# A helical minibinder against a bacterial DUF86 protein

One tryptophan stands out at the site we are looking at, among phenylalanines, aliphatic side chains and a scattering of charges. It belongs to our target, a bacterial DUF86 domain-containing protein.

Here is the target: MLNKDLNRLEMILDSISKIEGYTNKFEGPDSFNTDVKSFDATMMNFVVIGEMVLKLSDEFKNMHPGINWIKIKAFRNIVAHDYFGVDAEEVWQIIKKDLPDLKENISSILKVK

And here is our starting binder, with 71 residues in two helices: SAEAALISVLSARLIALFFIAIYKRPYKEAVKAGDEELAREAEEELKELKEEIEEFDEIAEELREEIAEEQ

Predicted starting complex, target first:
């Protein structure tokens, strides 16, 4: 595992932690959706995660050409310009369910290094 | 490595979930408006994303097993 990959994993972990910090004060998706500062900061950190993932996955992308990497690559532009129409309940589930899982897996890898 | 591949898969899965959140609202609005063409287009995108997530889940399970066997 290359040192640049370790740095990218740490940046992903940092962005997850920031999102958790921005969103832990809310009781649900409605309050999260109406707090513009926290919502915008959260979306920016999703952009950071997406950028780091694309940099990690060159080898993986070559092994999985059936995956729509063009759409994933466009992720940043869509979020930056169109996240106002994003379903806040779906994003809330990502934050509460899927981000902790990703964080745990990254932390485990960094511990083994 | 299998660990790096797993993180890449889980992260790509996260991005696919976010795309579902992006397309869910236009789908609901097209259905409500009776715009069958737009509803079908959005539904096809959601279906492709759900299939990608299923593929990611399968790959992640295989990678977790591979990692466990190395321990």
């Amino acid at each position: 595992m290359l040192n640049k990959d370790l740095n990218r994993l740490e940046m992903i972990l940092d962005s997850i932690s920031k999102i958790e910090g921005y969103t832990n004060k809310f009781e649900g998706p409605d309050s999260f959706n109406t707090d513009v500062k926290s919502f915008d900061a959260t979306m920016m950190n999703f952009v950071v995660i997406g950028e780091m993932v694309l940099k990690l996955s060159d080898e993986f992308k070559n092994m999985h050409p059936g995956i729509n990497w063009i759409k994933i690559k466009a992720f940043r532009n869509i979020v930056a310009h169109d996240y106002f129409g994003v379903d806040a309940e779906e994003v809330w589930q990502i934050i509460k369910k899927d981000l902790p899982d990703l964080k745990e897996n990254i932390s485990s890898i960094l511990k083994v290094k | 490595s299998a660990e790096a591949a797993l993180i890449s898969v889980l992260s790509a899965r996260l991005i696919a979930l976010f795309f579902i959140a992006i397309y869910k609202r236009p789908y609901k609005e097209a259905v409500k408006a009776g715009d069958e063409e737009l509803a079908r287009e959005a539904e096809e995108e959601l279906k492709e994303l759900k299939e990608e997530i299923e593929e990611f889940d399968e790959i992640a399970e295989e990678l977790r097993e591979e990692i466990a066997e190395e321990q």

Every structure and binding outcome you will see comes from computation, not from measurement. We compare each variant with the parent sequence, meaning the best design so far.

## Along the first helix

We begin with I15V. The binder's I15 rests against the target's V53, I72 and F75. Set against the parent sequence, the variant's predicted affinity comes out about even. Valine keeps I72 and F75 but lets go of V53, so a slightly smaller hydrophobic residue seems adequate. We keep isoleucine.

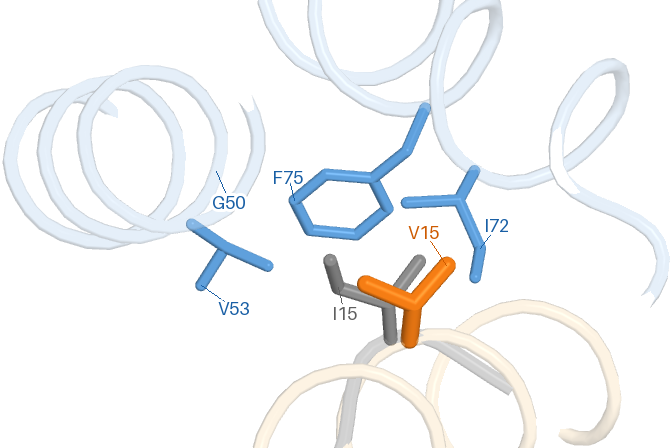
I15V near the target's V53, I72 and F75, with the old side chain gray, the new one orange and target residues blue. Throughout, dashed lines are the polar contacts of just the one model drawn; only those that persist from model to model count as bonds in the text.

Now take E3P and A4F together. The binder's E3 lies against the target's I109, which A4 only grazes. Introducing the pair raises the predicted affinity. Proline still meets I109, while phenylalanine reaches the target's M1, D5, L9, L56 and S57. The ring may bury more surface, and proline often suits a helix's first turn, but we cannot separate their contributions. Both enter the parent sequence.

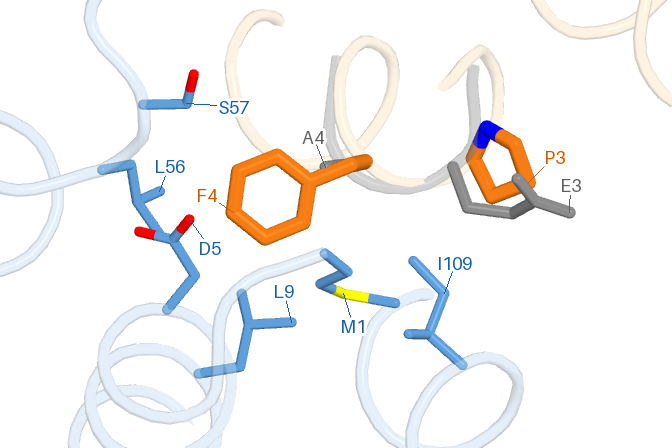
E3P and A4F with the target's M1, D5, L9, L56, S57 and I109.

With S11G we remove a serine that sits against the target's V53. This is predicted to improve binding. Glycine hardly reaches V53 or L102, but the binder's I59 now meets the target's F60, and its R64 hydrogen-bonds to the target's N105. Perhaps clearing a hydroxyl from hydrophobic surroundings lets the helices settle together. We carry the glycine forward.

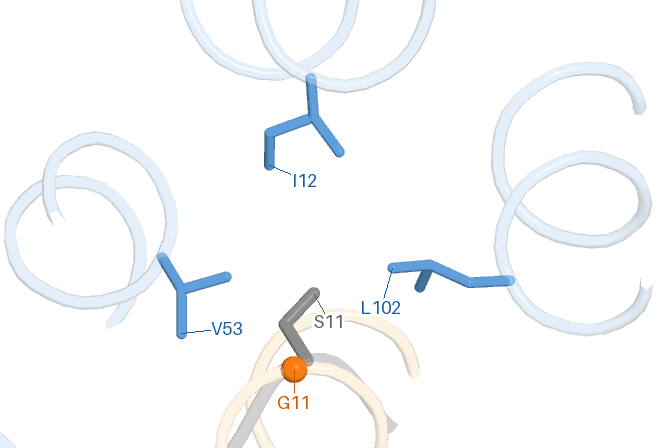
S11G beside the target's I12, V53 and L102.

## The loop edge

R25Y replaces an arginine that hydrogen-bonds to the backbone of the target's F84 and lies along G85, V86 and D87. The variant's computed affinity comes out level with that of the parent sequence. Tyrosine retains only G85 and V86, suggesting that the hydrogen bond adds little. Arginine stays.

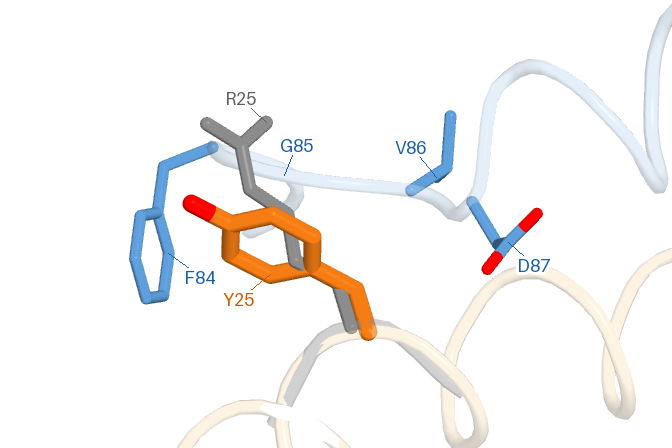
R25Y along the target's F84, G85, V86 and D87.

Next door is K24S. The binder's lysine touches the target's D87 and forms a salt bridge with E90. Introducing serine leaves the predicted affinity about where it was. It hydrogen-bonds to D87, so one polar interaction may be standing in for another. We keep lysine.

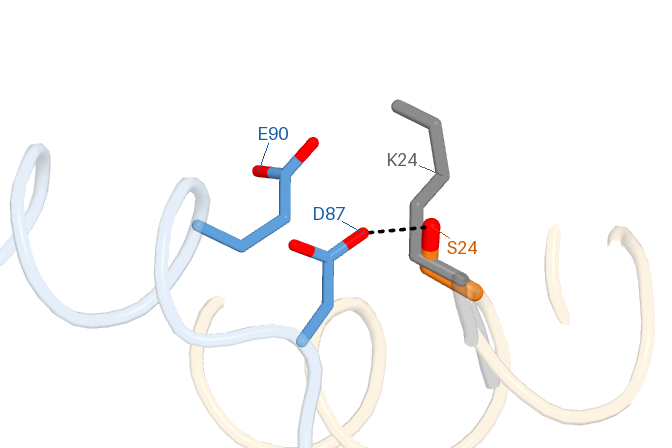
K24S facing the target's D87 and E90.

## The central groove and the second helix

L10H changes a binder leucine that leans on the target's N105. The mutation is predicted to weaken binding sharply. Histidine does hydrogen-bond to N105, but the binder's I7, L14 and I15 lose the target's L102, D98 and V53, respectively. A polar ring probably fits this spot poorly, and the new bond does not compensate. Leucine stays.

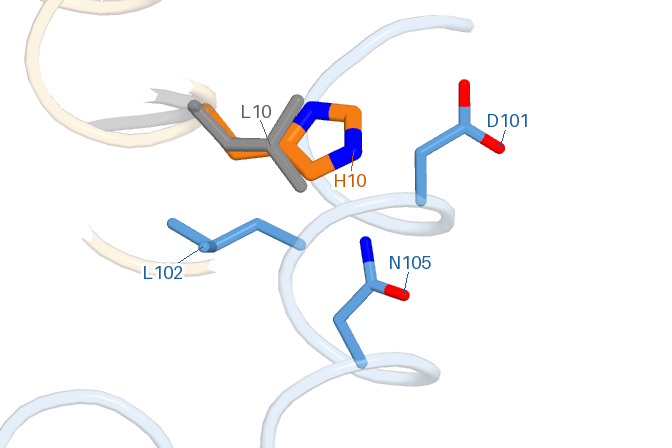
L10H near the target's D101, L102 and N105.

On the binder's second helix, E48K reverses a charge that only brushes the target's K71. In predicted affinity, this variant comes out even with the parent sequence. The new lysine finds no lasting partner, and there was probably little attraction to lose. We retain glutamate.

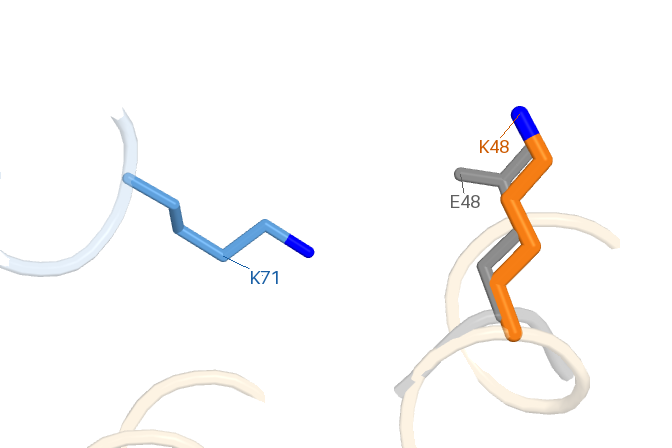
E48K and the target's K71.

L63V shortens a binder residue that makes no persistent contact with the target. Introducing it leaves the modelled affinity essentially unchanged. Valine stays clear of the target too, which likely explains the indifference. We do not adopt it.

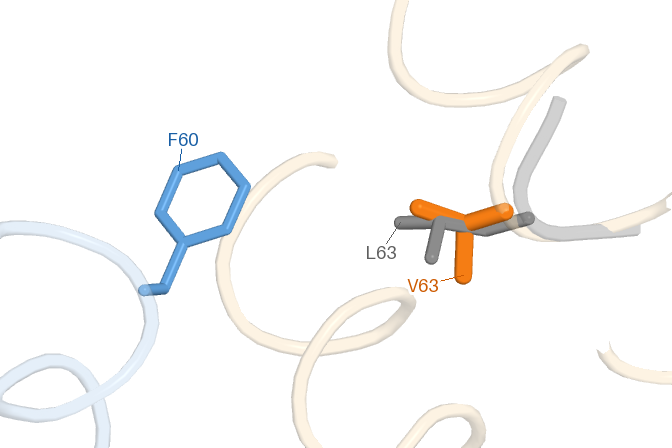
L63V shown with the target's F60.

Back on the first helix, I15D replaces the isoleucine now nestled among the target's G50, V53, I72 and F75. It weakens predicted binding. Aspartate forms a salt bridge with the target's R76, but gives up those hydrophobic partners, and the binder's F18 loses the target's F75 and V79. Since valine was tolerated, the likely trouble is a charge in an oily pocket. Isoleucine remains.

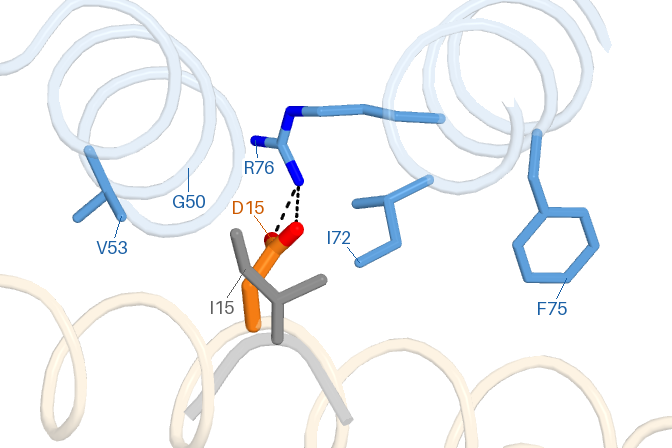
I15D among the target's G50, V53, I72, F75 and R76.

A12Y enlarges a binder alanine that scarcely reaches the target's V53 and I72. The variant's predicted affinity comes out about the same as that of the parent sequence. Tyrosine covers both residues, along with F60, K61 and our tryptophan, W69. Losses elsewhere, including the binder's F18 parting from the target's V91, may offset the gain. We keep alanine.

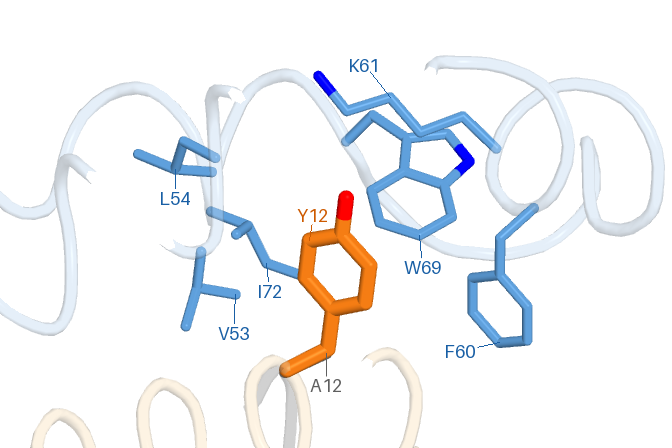
A12Y with the target's V53, F60, K61, W69 and I72.

L49A trims a second-helix leucine that is only marginally in touch with the target's K71. Introducing alanine preserves the predicted affinity. It is just as remote from K71, and although the binder's neighboring E48 gains a salt bridge there, this edge appears to matter little. Leucine stays.

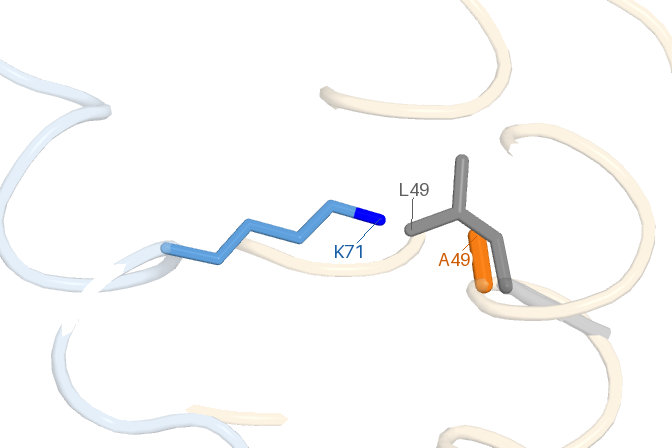
L49A near the target's K71.

## The loop and the far rim

R25A strips away the binder arginine that runs along the target's G85 to D87 and bonds to the F84 backbone. It has no clear effect on predicted binding. Alanine only skims the loop. Together with the tyrosine result, this suggests that the arginine is dispensable, though the parent sequence keeps it.

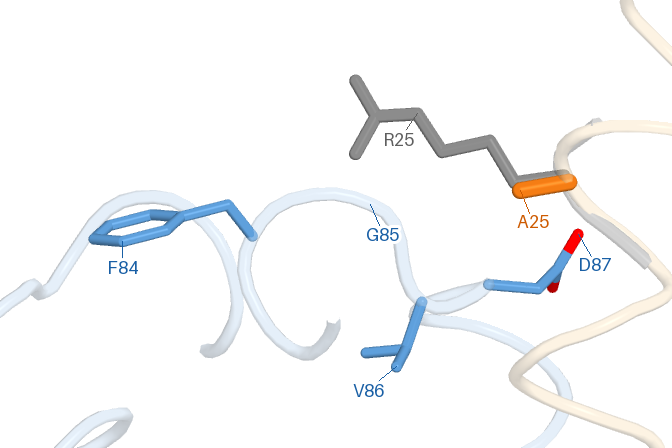
R25A beside the target's F84, G85, V86 and D87.

Across the site, V9W changes a binder valine resting on the target's F60. The variant's predicted affinity comes out far behind that of the parent sequence. Tryptophan touches F60, H64 and I67, but the binder's I59 loses its hold on the target's F60 and H64. The big ring may be wedging the second helix away. We keep valine.

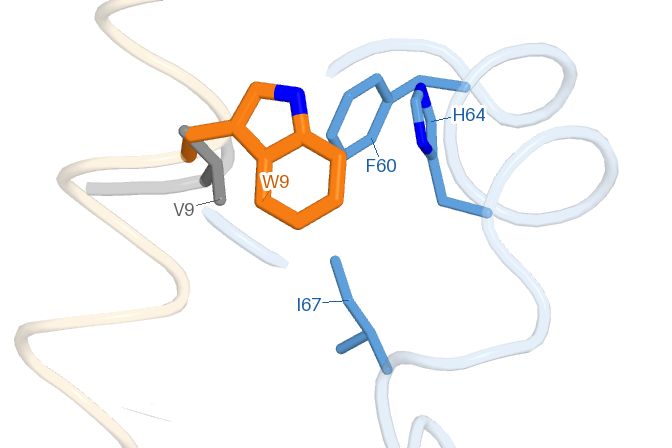
V9W against the target's F60, H64 and I67.

Now we combine V9I with F56W. In the parent sequence, V9 meets the target's F60 and F56 meets its I67. Introducing both lowers the computed affinity. Each new residue keeps its partner, yet the binder's I59 again loses F60. Crowding is plausible, though we cannot assign it to either mutation. Neither is kept.

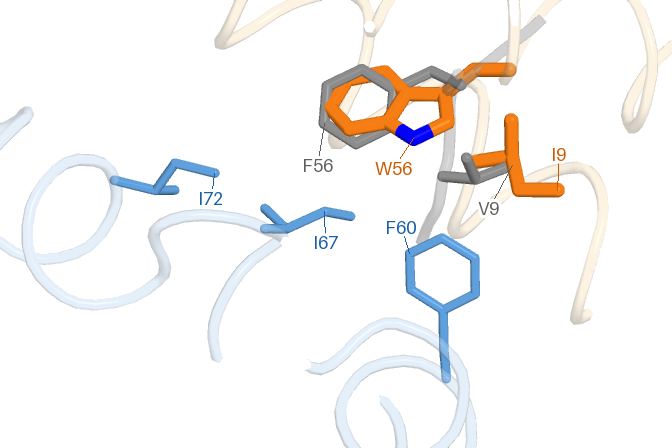
V9I and F56W with the target's F60, I67 and I72.

## The aromatic core and its borders

L14F changes a binder leucine lying against the target's I94, D98 and L99. It improves predicted binding. Phenylalanine keeps I94 and L99 and extends to F46 and I49, while the binder's L10 gains the target's L102. The ring seems to fill a hydrophobic hollow more completely than leucine does. This becomes the parent sequence.

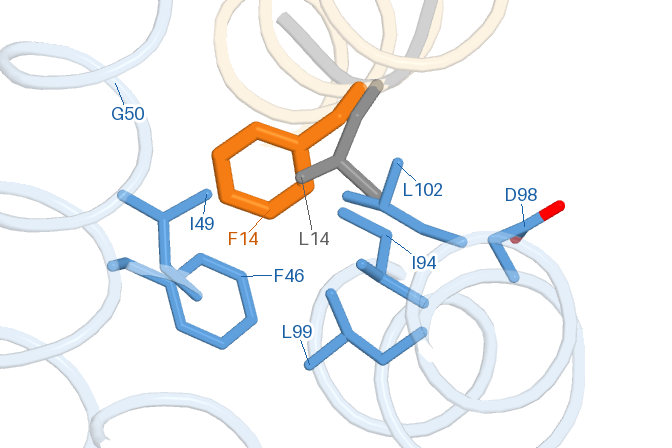
L14F among the target's F46, I49, I94, D98 and L99.

We then pair V9F with I22S. The binder's V9 now touches the target's I67, and I22 touches its V79. Against the parent sequence, the predicted affinity comes out far behind. Phenylalanine reaches H64 and I67 while the binder's I59 loses H64, echoing the tryptophan variant. Serine leaves V79 and hardly meets G85 and V86. Either change could be costly, and we keep neither.

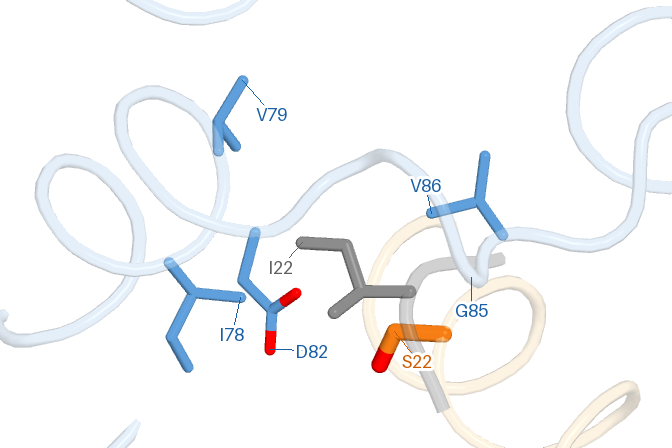
I22S near the target's I78, V79, G85 and V86.

I22V makes a smaller cut, on its own, to the binder isoleucine touching the target's V79. Introducing it lowers the predicted affinity. Valine loses V79 and only grazes I78, G85 and V86. Like serine, it appears too short to span the gap, so isoleucine stays.

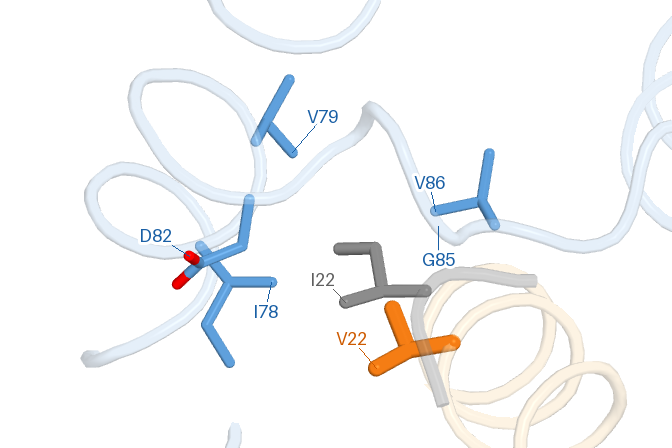
I22V near the target's I78, V79, G85 and V86.

Consider F14L with F18N. The binder's F14 contacts the target's F46, I49, I94 and L99, while F18 contacts M43, F46 and V79. Together, the mutations weaken predicted binding. Leucine keeps the same partners and adds D98; asparagine sits by F46 and F75 but loses M43 and V79. Undoing the favorable L14F may account for some or all of the drop, so the cost of asparagine remains uncertain. Both phenylalanines stay.

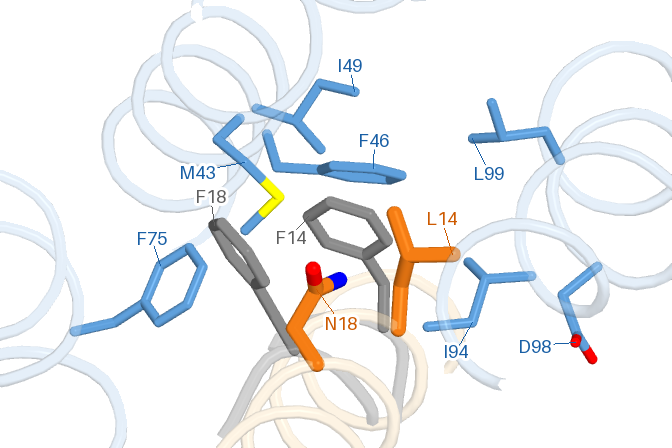
F14L and F18N with the target's M43, F46, I49, F75, I94 and L99.

## What the site asks for

The best design carries E3P, A4F, S11G and L14F. It is predicted to bind far better than the starting design, and its interface is modelled with confidence.

Here is its sequence: SAPFALISVLGARFIALFFIAIYKRPYKEAVKAGDEELAREAEEELKELKEEIEEFDEIAEELREEIAEEQ

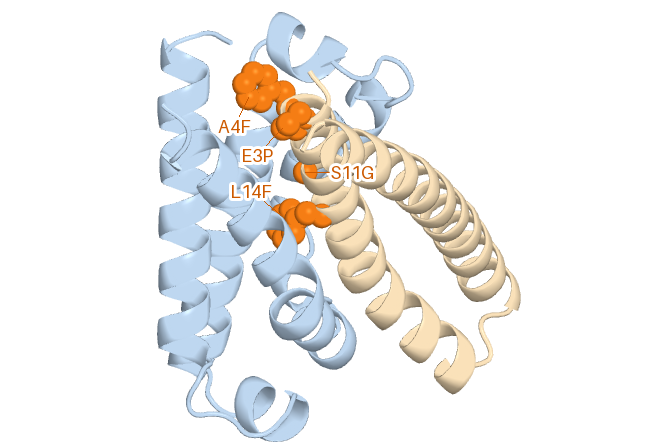
The final complex, with the target pale blue, the binder pale orange and side chains that differ from the start as orange spheres.

The predictions favor a hydrophobic face on the binder's first helix. They prefer phenylalanine at 14 for the target's F46, I49, I94 and L99, leucine at 10 against L102 and N105, and isoleucine or valine at 15 near I72. Binder position 22 seems to need isoleucine's reach to the target's V79, while position 11 does better with glycine than serine. The binder's P3 and F4 are favored as a pair near the target's M1 and I109. Its I7 and F18 also make broad hydrophobic contact, though neither was changed alone.

Around the edge, binder positions 24, 25, 48, 49 and 63 tolerate the changes tried, and tyrosine at 12 brings no predicted gain. The predictions argue against histidine at 10, aspartate at 15, a shorter side chain at 22 and added bulk at 9. At this site, they favor a close hydrophobic fit over a new hydrogen bond or salt bridge that disturbs it.